# Reading a nanobody interface, substitution by substitution

The target is a SnoaL-like protein from Edaphobacter: MLTNLLIIPTVKAAVEALQNVDRDAWNRLFTPKAVLYDDGSPRDLKRFTQESFGRERFICIDRVANNGFYIEGDFRSDESGTFRAYFNFELNDSGRIVRLDIGKVEDVA

The starting nanobody, numbered sequentially along its chain, is: EVQLVESGGGLVQPGGSLRLSCTTSTSLLKLYFMGWYRQAPGKQRELVASIINKSLTGYADSMKGRFTISRDNARNTVFLEMNNLTTEDTAVYYCNALRRSRGRPREQYWGQGTQVTVSS

The predicted pose of the binder on its target:
């Protein structure tokens, strides 16, 4: 199962929404003021959702860190092919996402 | 500095139950995340149960239905109730916490662990 390493319910739901192209489920997980960072640079969350859903997805998730809030795996983009990606989630007190950091995991060699 | 002290470990027969406690030196209201990890000999430490704030709980799939995490704010204590234990549950169990913070990074704290041994 793609999400079998995911213990934090909100993180699991977010990945499931992305994989199933369920924009409504995804949007419900974020606070209205949630921010997205892509390789450390601010990115518009609404535009990310419009551009990525149905076009990008995890192929596997095989590393989890940061108390379950950081996930890493092979990620496939229709435009860019397959690369190693991370998602790192920050939740508020009610378990909704206030910040998501995404990006590529660089190979050294 | 937040100190975490685990208790409630011990020797139990297969099918038995234990309740672990983790008492904190600060109000639980100042803590964002509380989790129980375990580490069996020769294995990596694994998160088995988590609670964010009062009610957002998560469990590793193999623990679902057997383990329950809960908190008592008045006693500054987080519990792990473990039922239907098997020898596969033998490990040192660690309490972990992240301090609630408006800045970053969030401070992380660990207890010293409590041994759980499931043996006939």
């Amino acid at each position: 199962m793609l999400t079998n390493l995911l213990i934090i319910p909100t993180v699991k739901a977010a990945v499931e929404a992305l994989q199933n192209v369920d924009r409504d489920a995804w949007n419900r997980l974020f606070t209205p003021k949630a921010v997205l960072y892509d390789d450390g640079s601010p990115r518009d969350l609404k535009r990310f959702t419009q551009e990525s859903f149905g076009r990008e997805r995890f192929i596997c998730i095989d590393r989890v860190a940061n108390n379950g809030f950081y996930i890493e795996g092979d990620f496939r983009s229709d435009e860019s092919g397959t690369f190693r990606a991370y998602f790192n989630f920050e939740l508020n007190d009610s378990g909704r996402i206030v910040r998501l950091d995404i990006g590529k995991v660089e190979d050294v060699a | 500095e937040v100190q975490l002290v685990e208790s409630g470990g011990g020797l139990v027969q297969p099918g038995g139950s234990l309740r672990l406690s983790c008492t904190t030196s600060t109000s639980l209201l100042k803590l964002y995340f509380m989790g129980w990890y375990r580490q069996a000999p020769g294995k990596q430490r694994e998160l088995v149960a988590s609670i964010i704030n009062k009610s957002l709980t998560g469990y590793a799939d193999s623990m679902k239905g057997r383990f329950t995490i809960s908190r008592d704010n008045a006693r500054n204590t987080v519990f792990l109730e473990m039922n239907n234990l098997t020898t596969e549950d033998t490990a040192v169990y660690y309490c972990n916490a992240l301090r609630r913070s408006r800045g970053r990074p969030r401070e992380q704290y660990w207890g010293q662990g409590t041994q759980v041994t499931v043996s006939s």

All structures and binding effects here are computed predictions, and none comes from an experiment.

## The binder's loops and the target's N67 and F69

Problem: What happens when the starting binder takes L56H in CDR2 and N96F in CDR3?

Solution: The candidate is predicted to bind worse. In the parent, meaning the best design so far, L56 rests against the target's helical P9, and N96 hydrogen-bonds to the target's loop residue N67. Histidine is more polar than leucine, and phenylalanine cannot make that hydrogen bond. Either could matter, but the candidate has no reliable pose to inspect.

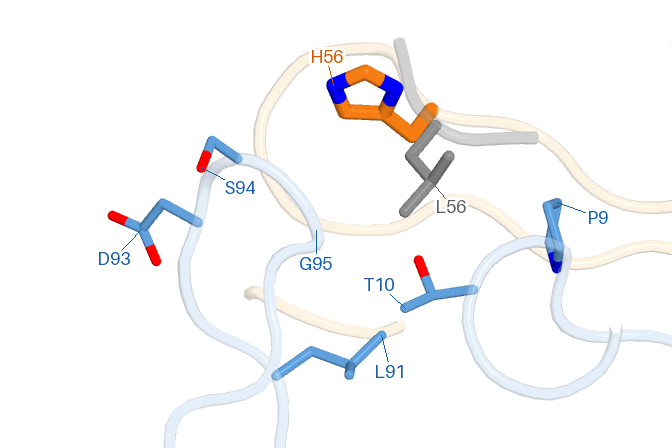
L56H is overlaid on the parent's pose, with the old side chain gray, the new one orange and target residues, including P9, T10 and L91, blue. Each close-up shows one of several predicted models, with close polar atoms joined by dashes; only those that persist from model to model count as bonds in the text.

Problem: How does the binder fare with I52T in CDR2 and R104G in CDR3?

Solution: Predicted binding is weaker. The parent's I52 packs against target F69, while R104 lies along target E90 and R99, pairing its charge with E90. Threonine offers less nonpolar surface, and glycine gives up the salt bridge. Both are plausible costs, though the new contacts are uncertain.

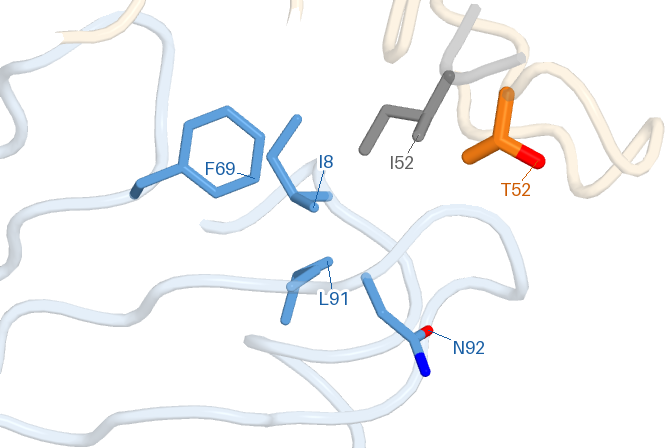
I52T is shown with target I8, F69, L91 and N92.

Problem: And if I52S is paired with F33Y in CDR1?

Solution: Predicted binding is about the same, so the parent stays. Both new residues still meet target F69, and Y33 replaces packing against target N67 with a backbone hydrogen bond. The pose shifts, bringing binder L47 and S50 onto N67 while breaking the hydrogen bonds from Y32 and N53 to the target backbone and the L56 contact with P9. The gains may offset the losses.

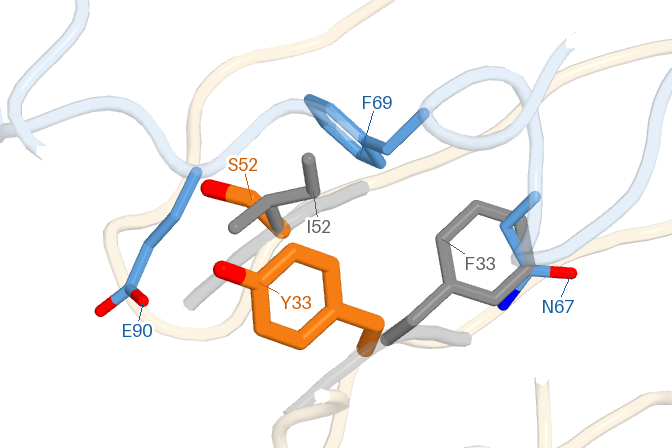
F33Y and I52S appear with target N67, F69 and E90, with the old binder overlaid on the new pose.

Problem: What follows from exchanging two CDR3 arginines, through R100Y and R106M?

Solution: This candidate is predicted to bind more weakly. The parent's R100 forms a salt bridge with target D93, whereas R106 only grazes target E90 and L91. Losing the charge pair may explain it, but neither substitution is tested alone, and the candidate cannot be placed with confidence.

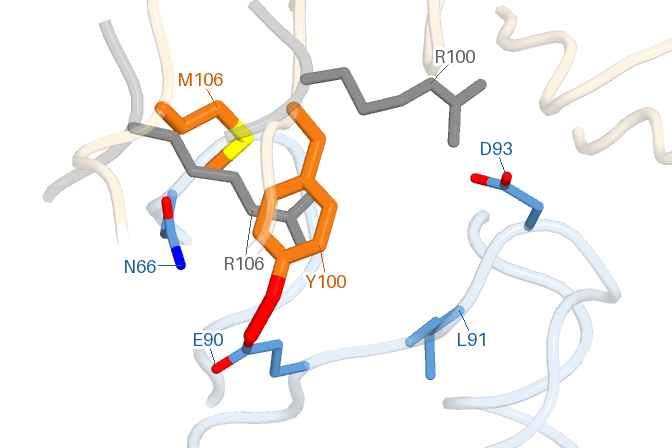
R100Y and R106M are shown with target N66, E90, L91 and D93.

Problem: What do F33T in CDR1 and G58K in CDR2 do together?

Solution: They weaken predicted binding and leave the pose uncertain. The parent's F33 covers target N67 and F69, a span that threonine probably cannot match. G58 lightly touches target I7 and P9, where a long, charged lysine may be hard to accommodate.

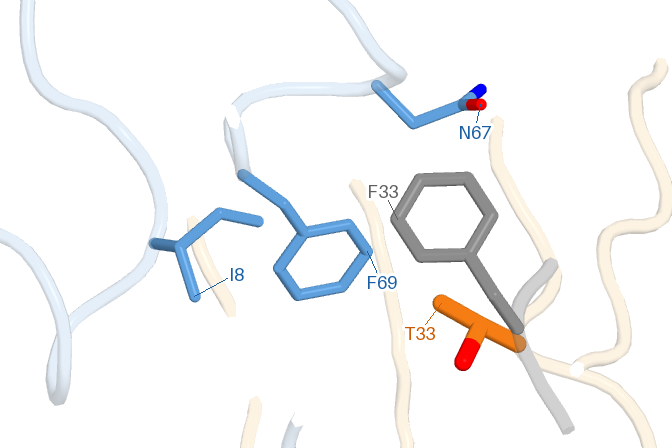
F33T is overlaid on the parent's pose beside target I8, N67 and F69.

Problem: How about two small hydroxyl side chains, Y32T in CDR1 and R104S in CDR3?

Solution: The pair is predicted to bind worse. The parent's Y32 lies against the target's strand residues F69 and L91 and hydrogen-bonds to the L91 backbone. No dependable pose emerges, but threonine lacks tyrosine's reach, and serine cannot replace the salt bridge from R104 to target E90.

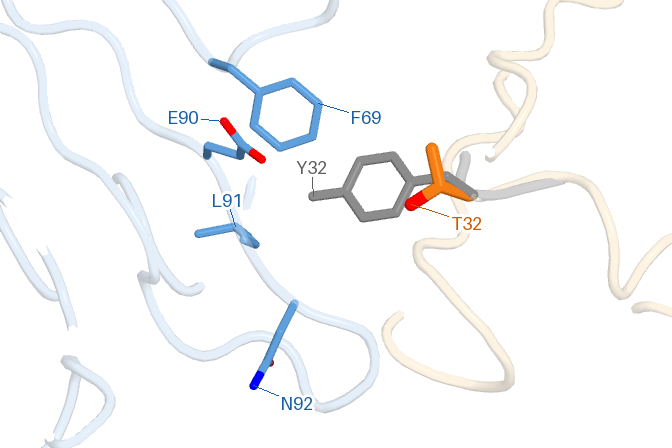
Y32T is set on the parent's pose near target F69, E90 and L91.

## CDR1, CDR2 and their surroundings

Problem: What does a charge reversal in CDR1, K30D, do?

Solution: Predicted binding is essentially unchanged, and the substitution is not kept. Neither residue makes a lasting target contact, yet the pose moves. Binder Y37 gains packing against N67 and L98 against F69, while F33 leaves N67. Y32's hydrogen bond and R104's salt bridge also disappear, which suggests that other contacts can compensate for them.

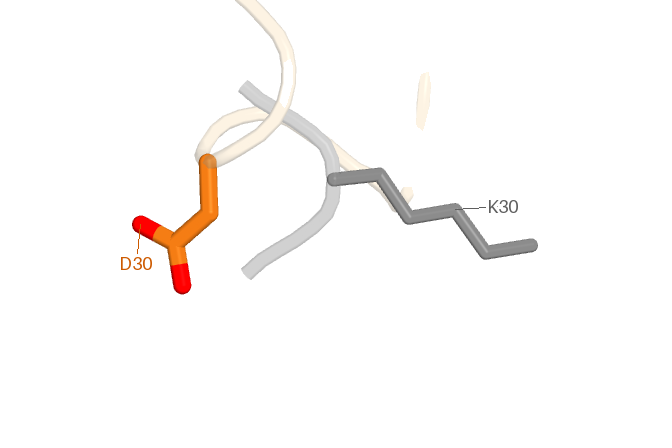
K30D is shown with no target residue near enough to draw.

Problem: Suppose CDR2 receives two larger residues, S50R and I52Y. What then?

Solution: Predicted binding is weaker. The parent's S50 brushes target I7 and I8, and I52 already reaches F69. Arginine and tyrosine may crowd this nonpolar patch, although without a trustworthy pose that remains an inference.

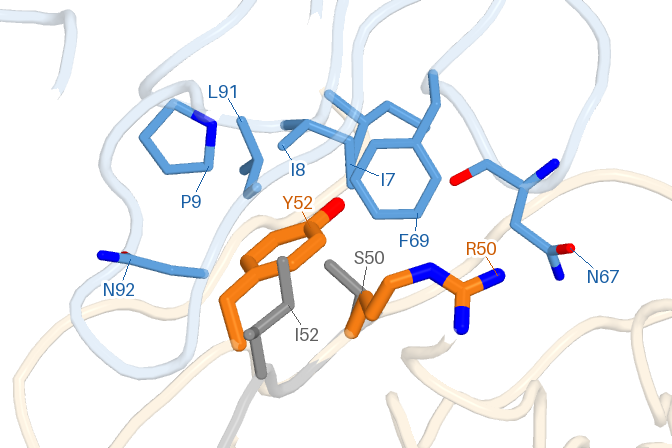
S50R and I52Y are overlaid on the parent's pose near target I7, I8, N67 and F69.

Problem: What is the effect of the neighbouring CDR2 substitutions L56W and T57L?

Solution: The candidate is predicted to bind more weakly. In the parent, L56 packs against target P9, which T57 only skims. Both replacements are hydrophobic, so extra nonpolar bulk does not seem sufficient here. Tryptophan may fit poorly, but the new contacts are unresolved.

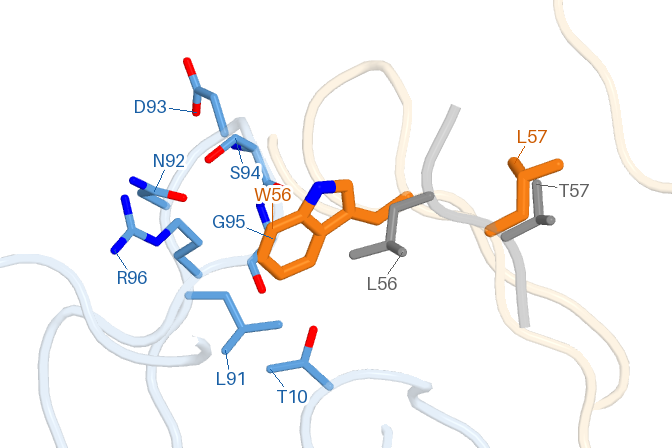
L56W and T57L are placed on the parent's pose near target T10, L91 and D93.

Problem: Where does the combination Y32I, G58I and R104G, one in each CDR, lead?

Solution: It is predicted to bind worse, with no convincing pose. It removes the ring that meets target F69 and L91, adds bulk beside target I7 and P9, and deletes the charge paired with E90. These possible costs cannot be separated.

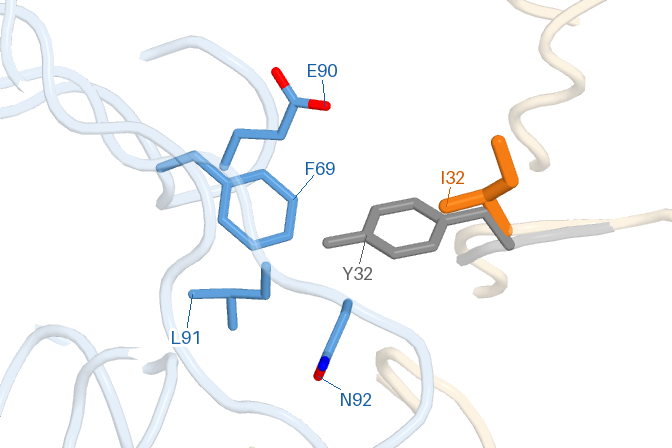
Y32I is overlaid on the parent's pose with target F69, E90, L91 and N92.

Problem: What comes of I52V and S55D in CDR2, together with R106F in CDR3?

Solution: This candidate is predicted to bind better and becomes the parent. V52 keeps the contact with target F69 and adds I8. F106 lies against target E90, which arginine hardly reached, and binder N53 gains a hydrogen bond to the target's N92 backbone. Position 55 makes no steady contact before or after. Improved packing at 52 or 106 is plausible, but the credit belongs to the set.

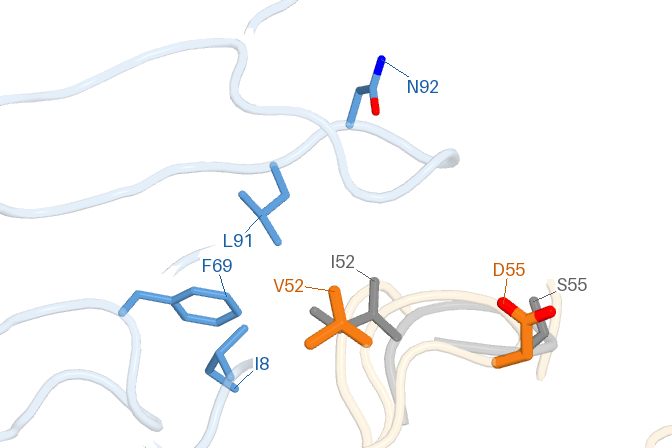
I52V and S55D are shown with target I8, F69, L91 and N92.

## The target's P9 and the interface rim

Problem: What does L56G in CDR2 do on its own?

Solution: Predicted binding is far weaker, and the pose becomes uncertain. Glycine removes the whole side chain that rests on target P9. Because this is a single substitution, it points to leucine's nonpolar contact with the proline ring as important, though added loop flexibility may contribute.

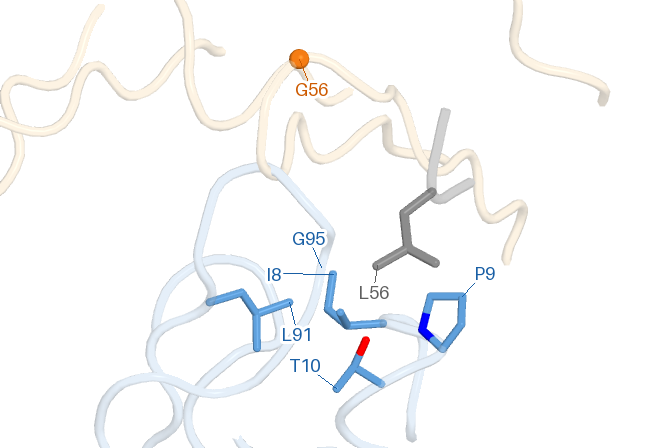
L56G is overlaid on the parent's pose near target I8, P9 and T10.

Problem: How does the binder respond to L29S in CDR1?

Solution: It is predicted to bind more tightly, and S29 is carried forward. Neither leucine nor serine holds a steady contact with the target, so the contacts do not explain the gain.

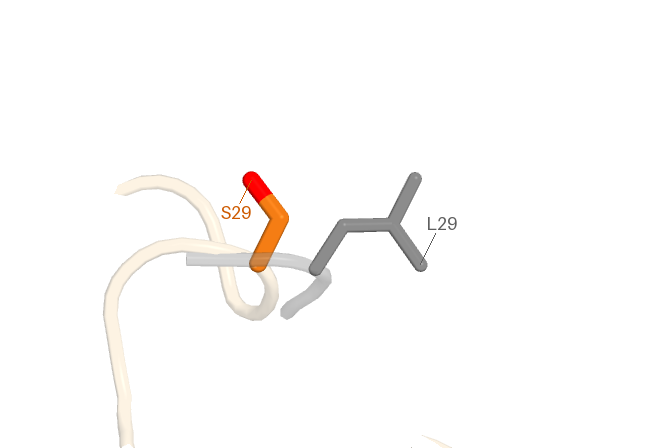
L29S is shown with no target residue close enough to include.

Problem: What happens with G58R alone in CDR2?

Solution: The candidate is predicted to bind much worse. The parent's G58 sits just within reach of target I7 and P9. The arginine version cannot be placed reliably, but a large charged group probably finds too little room beside these nonpolar residues.

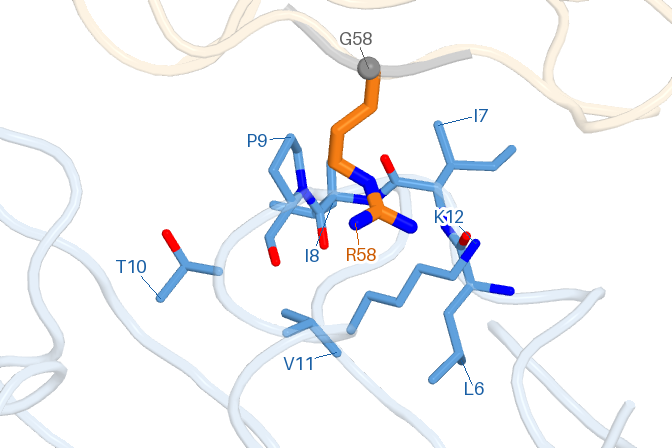
G58R is set on the parent's pose beside target residues L6 through K12.

Problem: What about T57I in CDR2 with S101G in CDR3?

Solution: Predicted binding is stronger, and both substitutions join the parent. I57 only skims target P9, as threonine did, and position 101 has no persistent target contact in either form. The contacts reveal neither the cause nor which substitution matters.

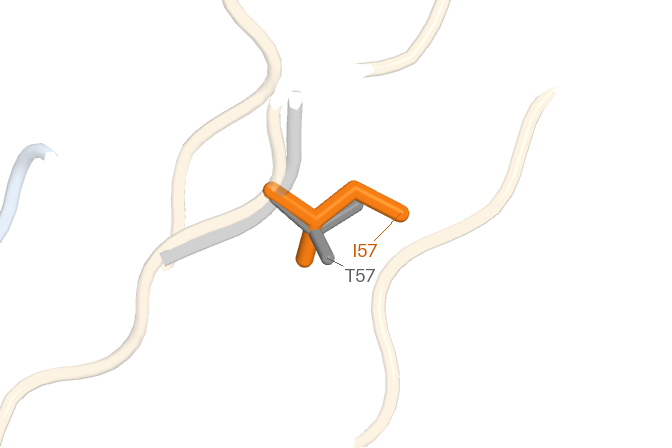
T57I appears with no target residue within drawing distance.

Problem: What results from revisiting two positions with I57E and F106V?

Solution: Predicted binding is much weaker, with no reliable pose. The parent's I57 grazes target P9, and F106 packs against target E90. Glutamate brings charge near the proline, while valine may be too short to reach E90. Either or both could be responsible.

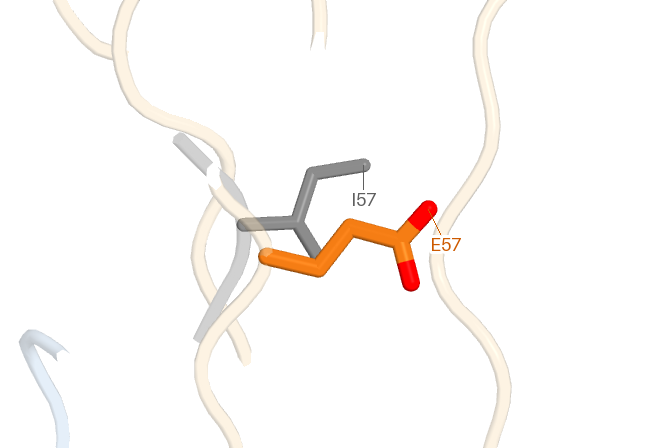
I57E is shown without target residues, as none is close enough to draw.

## The target's L91 strand and D93 loop

Problem: How does the single CDR1 substitution Y32N fare?

Solution: It is predicted to bind far more weakly. The parent's Y32 supplies both packing against target F69 and L91 and a hydrogen bond to the L91 backbone. Asparagine's contacts are uncertain, but like threonine and isoleucine earlier, it is shorter and has no ring. The site appears to favor tyrosine's size and flat surface.

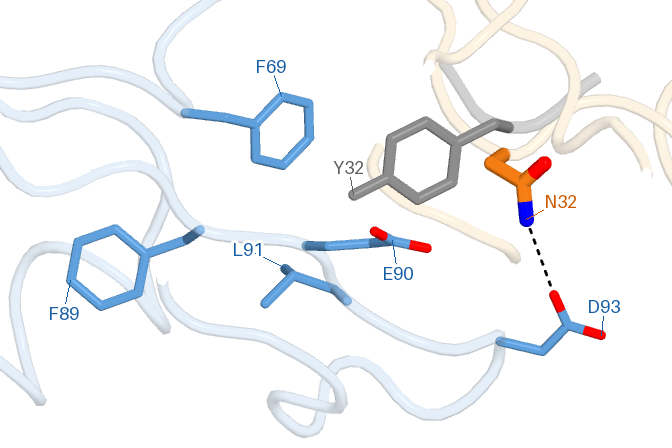
Y32N is shown with target F69, F89, E90, L91 and D93.

Problem: What does G58R do now that the parent carries I57 and G101?

Solution: Once again, predicted binding is far weaker and no pose is dependable. The parent's G58 still brushes target I7 and P9, and the changed neighbour apparently does nothing to accommodate arginine.

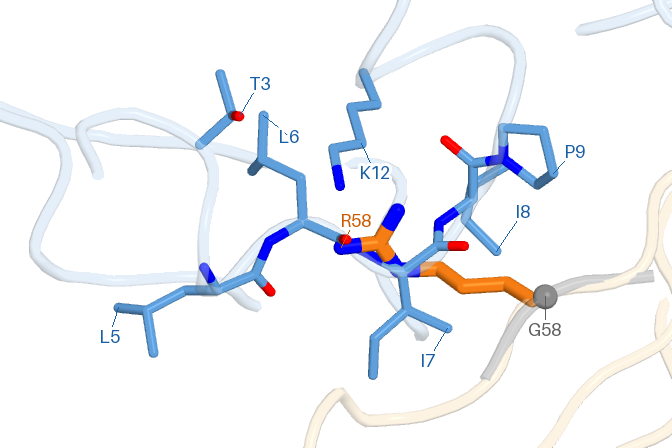
G58R is overlaid on the parent's pose near target I7, I8, P9 and K12.

Problem: What do N53G in CDR2 and P105R in CDR3 bring?

Solution: The candidate is predicted to bind more tightly, and both substitutions are kept. N53 hydrogen-bonds to the target's N92 backbone and packs against D93, whereas G53 scarcely touches D93. In exchange, binder K54 forms a backbone-to-backbone hydrogen bond with D93, and V52 reaches target L91. Glycine may let the loop settle closer. Position 105 has no steady contact either way, though an indirect effect remains possible.

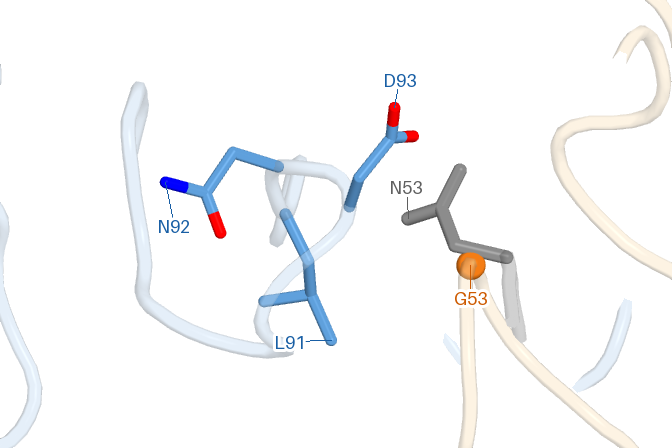
N53G is shown with target L91, N92 and D93.

## The whole interface

The best design carries L29S, I52V, N53G, S55D, T57I, S101G, P105R and R106F. It is predicted to bind far better than the starting nanobody, and its interface is modelled with confidence.

Its sequence is: EVQLVESGGGLVQPGGSLRLSCTTSTSLSKLYFMGWYRQAPGKQRELVASIVGKDLIGYADSMKGRFTISRDNARNTVFLEMNNLTTEDTAVYYCNALRRGRGRRFEQYWGQGTQVTVSS

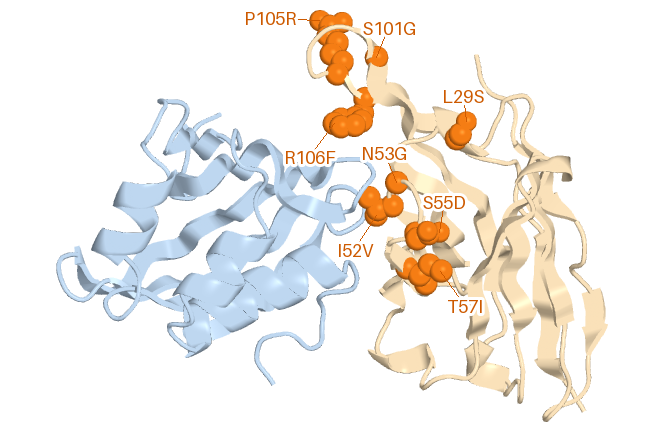
The final complex shows the target in pale blue and the binder in pale orange, with side chains that differ from the start as orange spheres.

The predictions favor a binder that covers the target's nonpolar patch with well-fitted side chains. The clearest cases are tyrosine at 32, against target F69 and the L91 backbone, and leucine at 56, against P9. F33 adds a ring over N67 and F69, while a compact valine at 52 reaches I8, F69 and L91, although its benefit is seen only in combination.

Around this patch, the favored model places polar partners. Binder Y37 and N96 hydrogen-bond to target N67, and the K54 backbone, next to a glycine at 53, meets the backbone of D93. Arginines at 100 and 104 pair with target E90, with F106 packed against the same residue.

The predictions argue most strongly against asparagine at 32, stripping away the side chain at 56, and putting arginine at 58, where every candidate that replaces glycine does worse. With less certainty, because the substitutions come in groups, they also disfavor added bulk at 50, 52 and 56, negative charge at 57, a short side chain at 106, and the loss of either arginine that faces E90.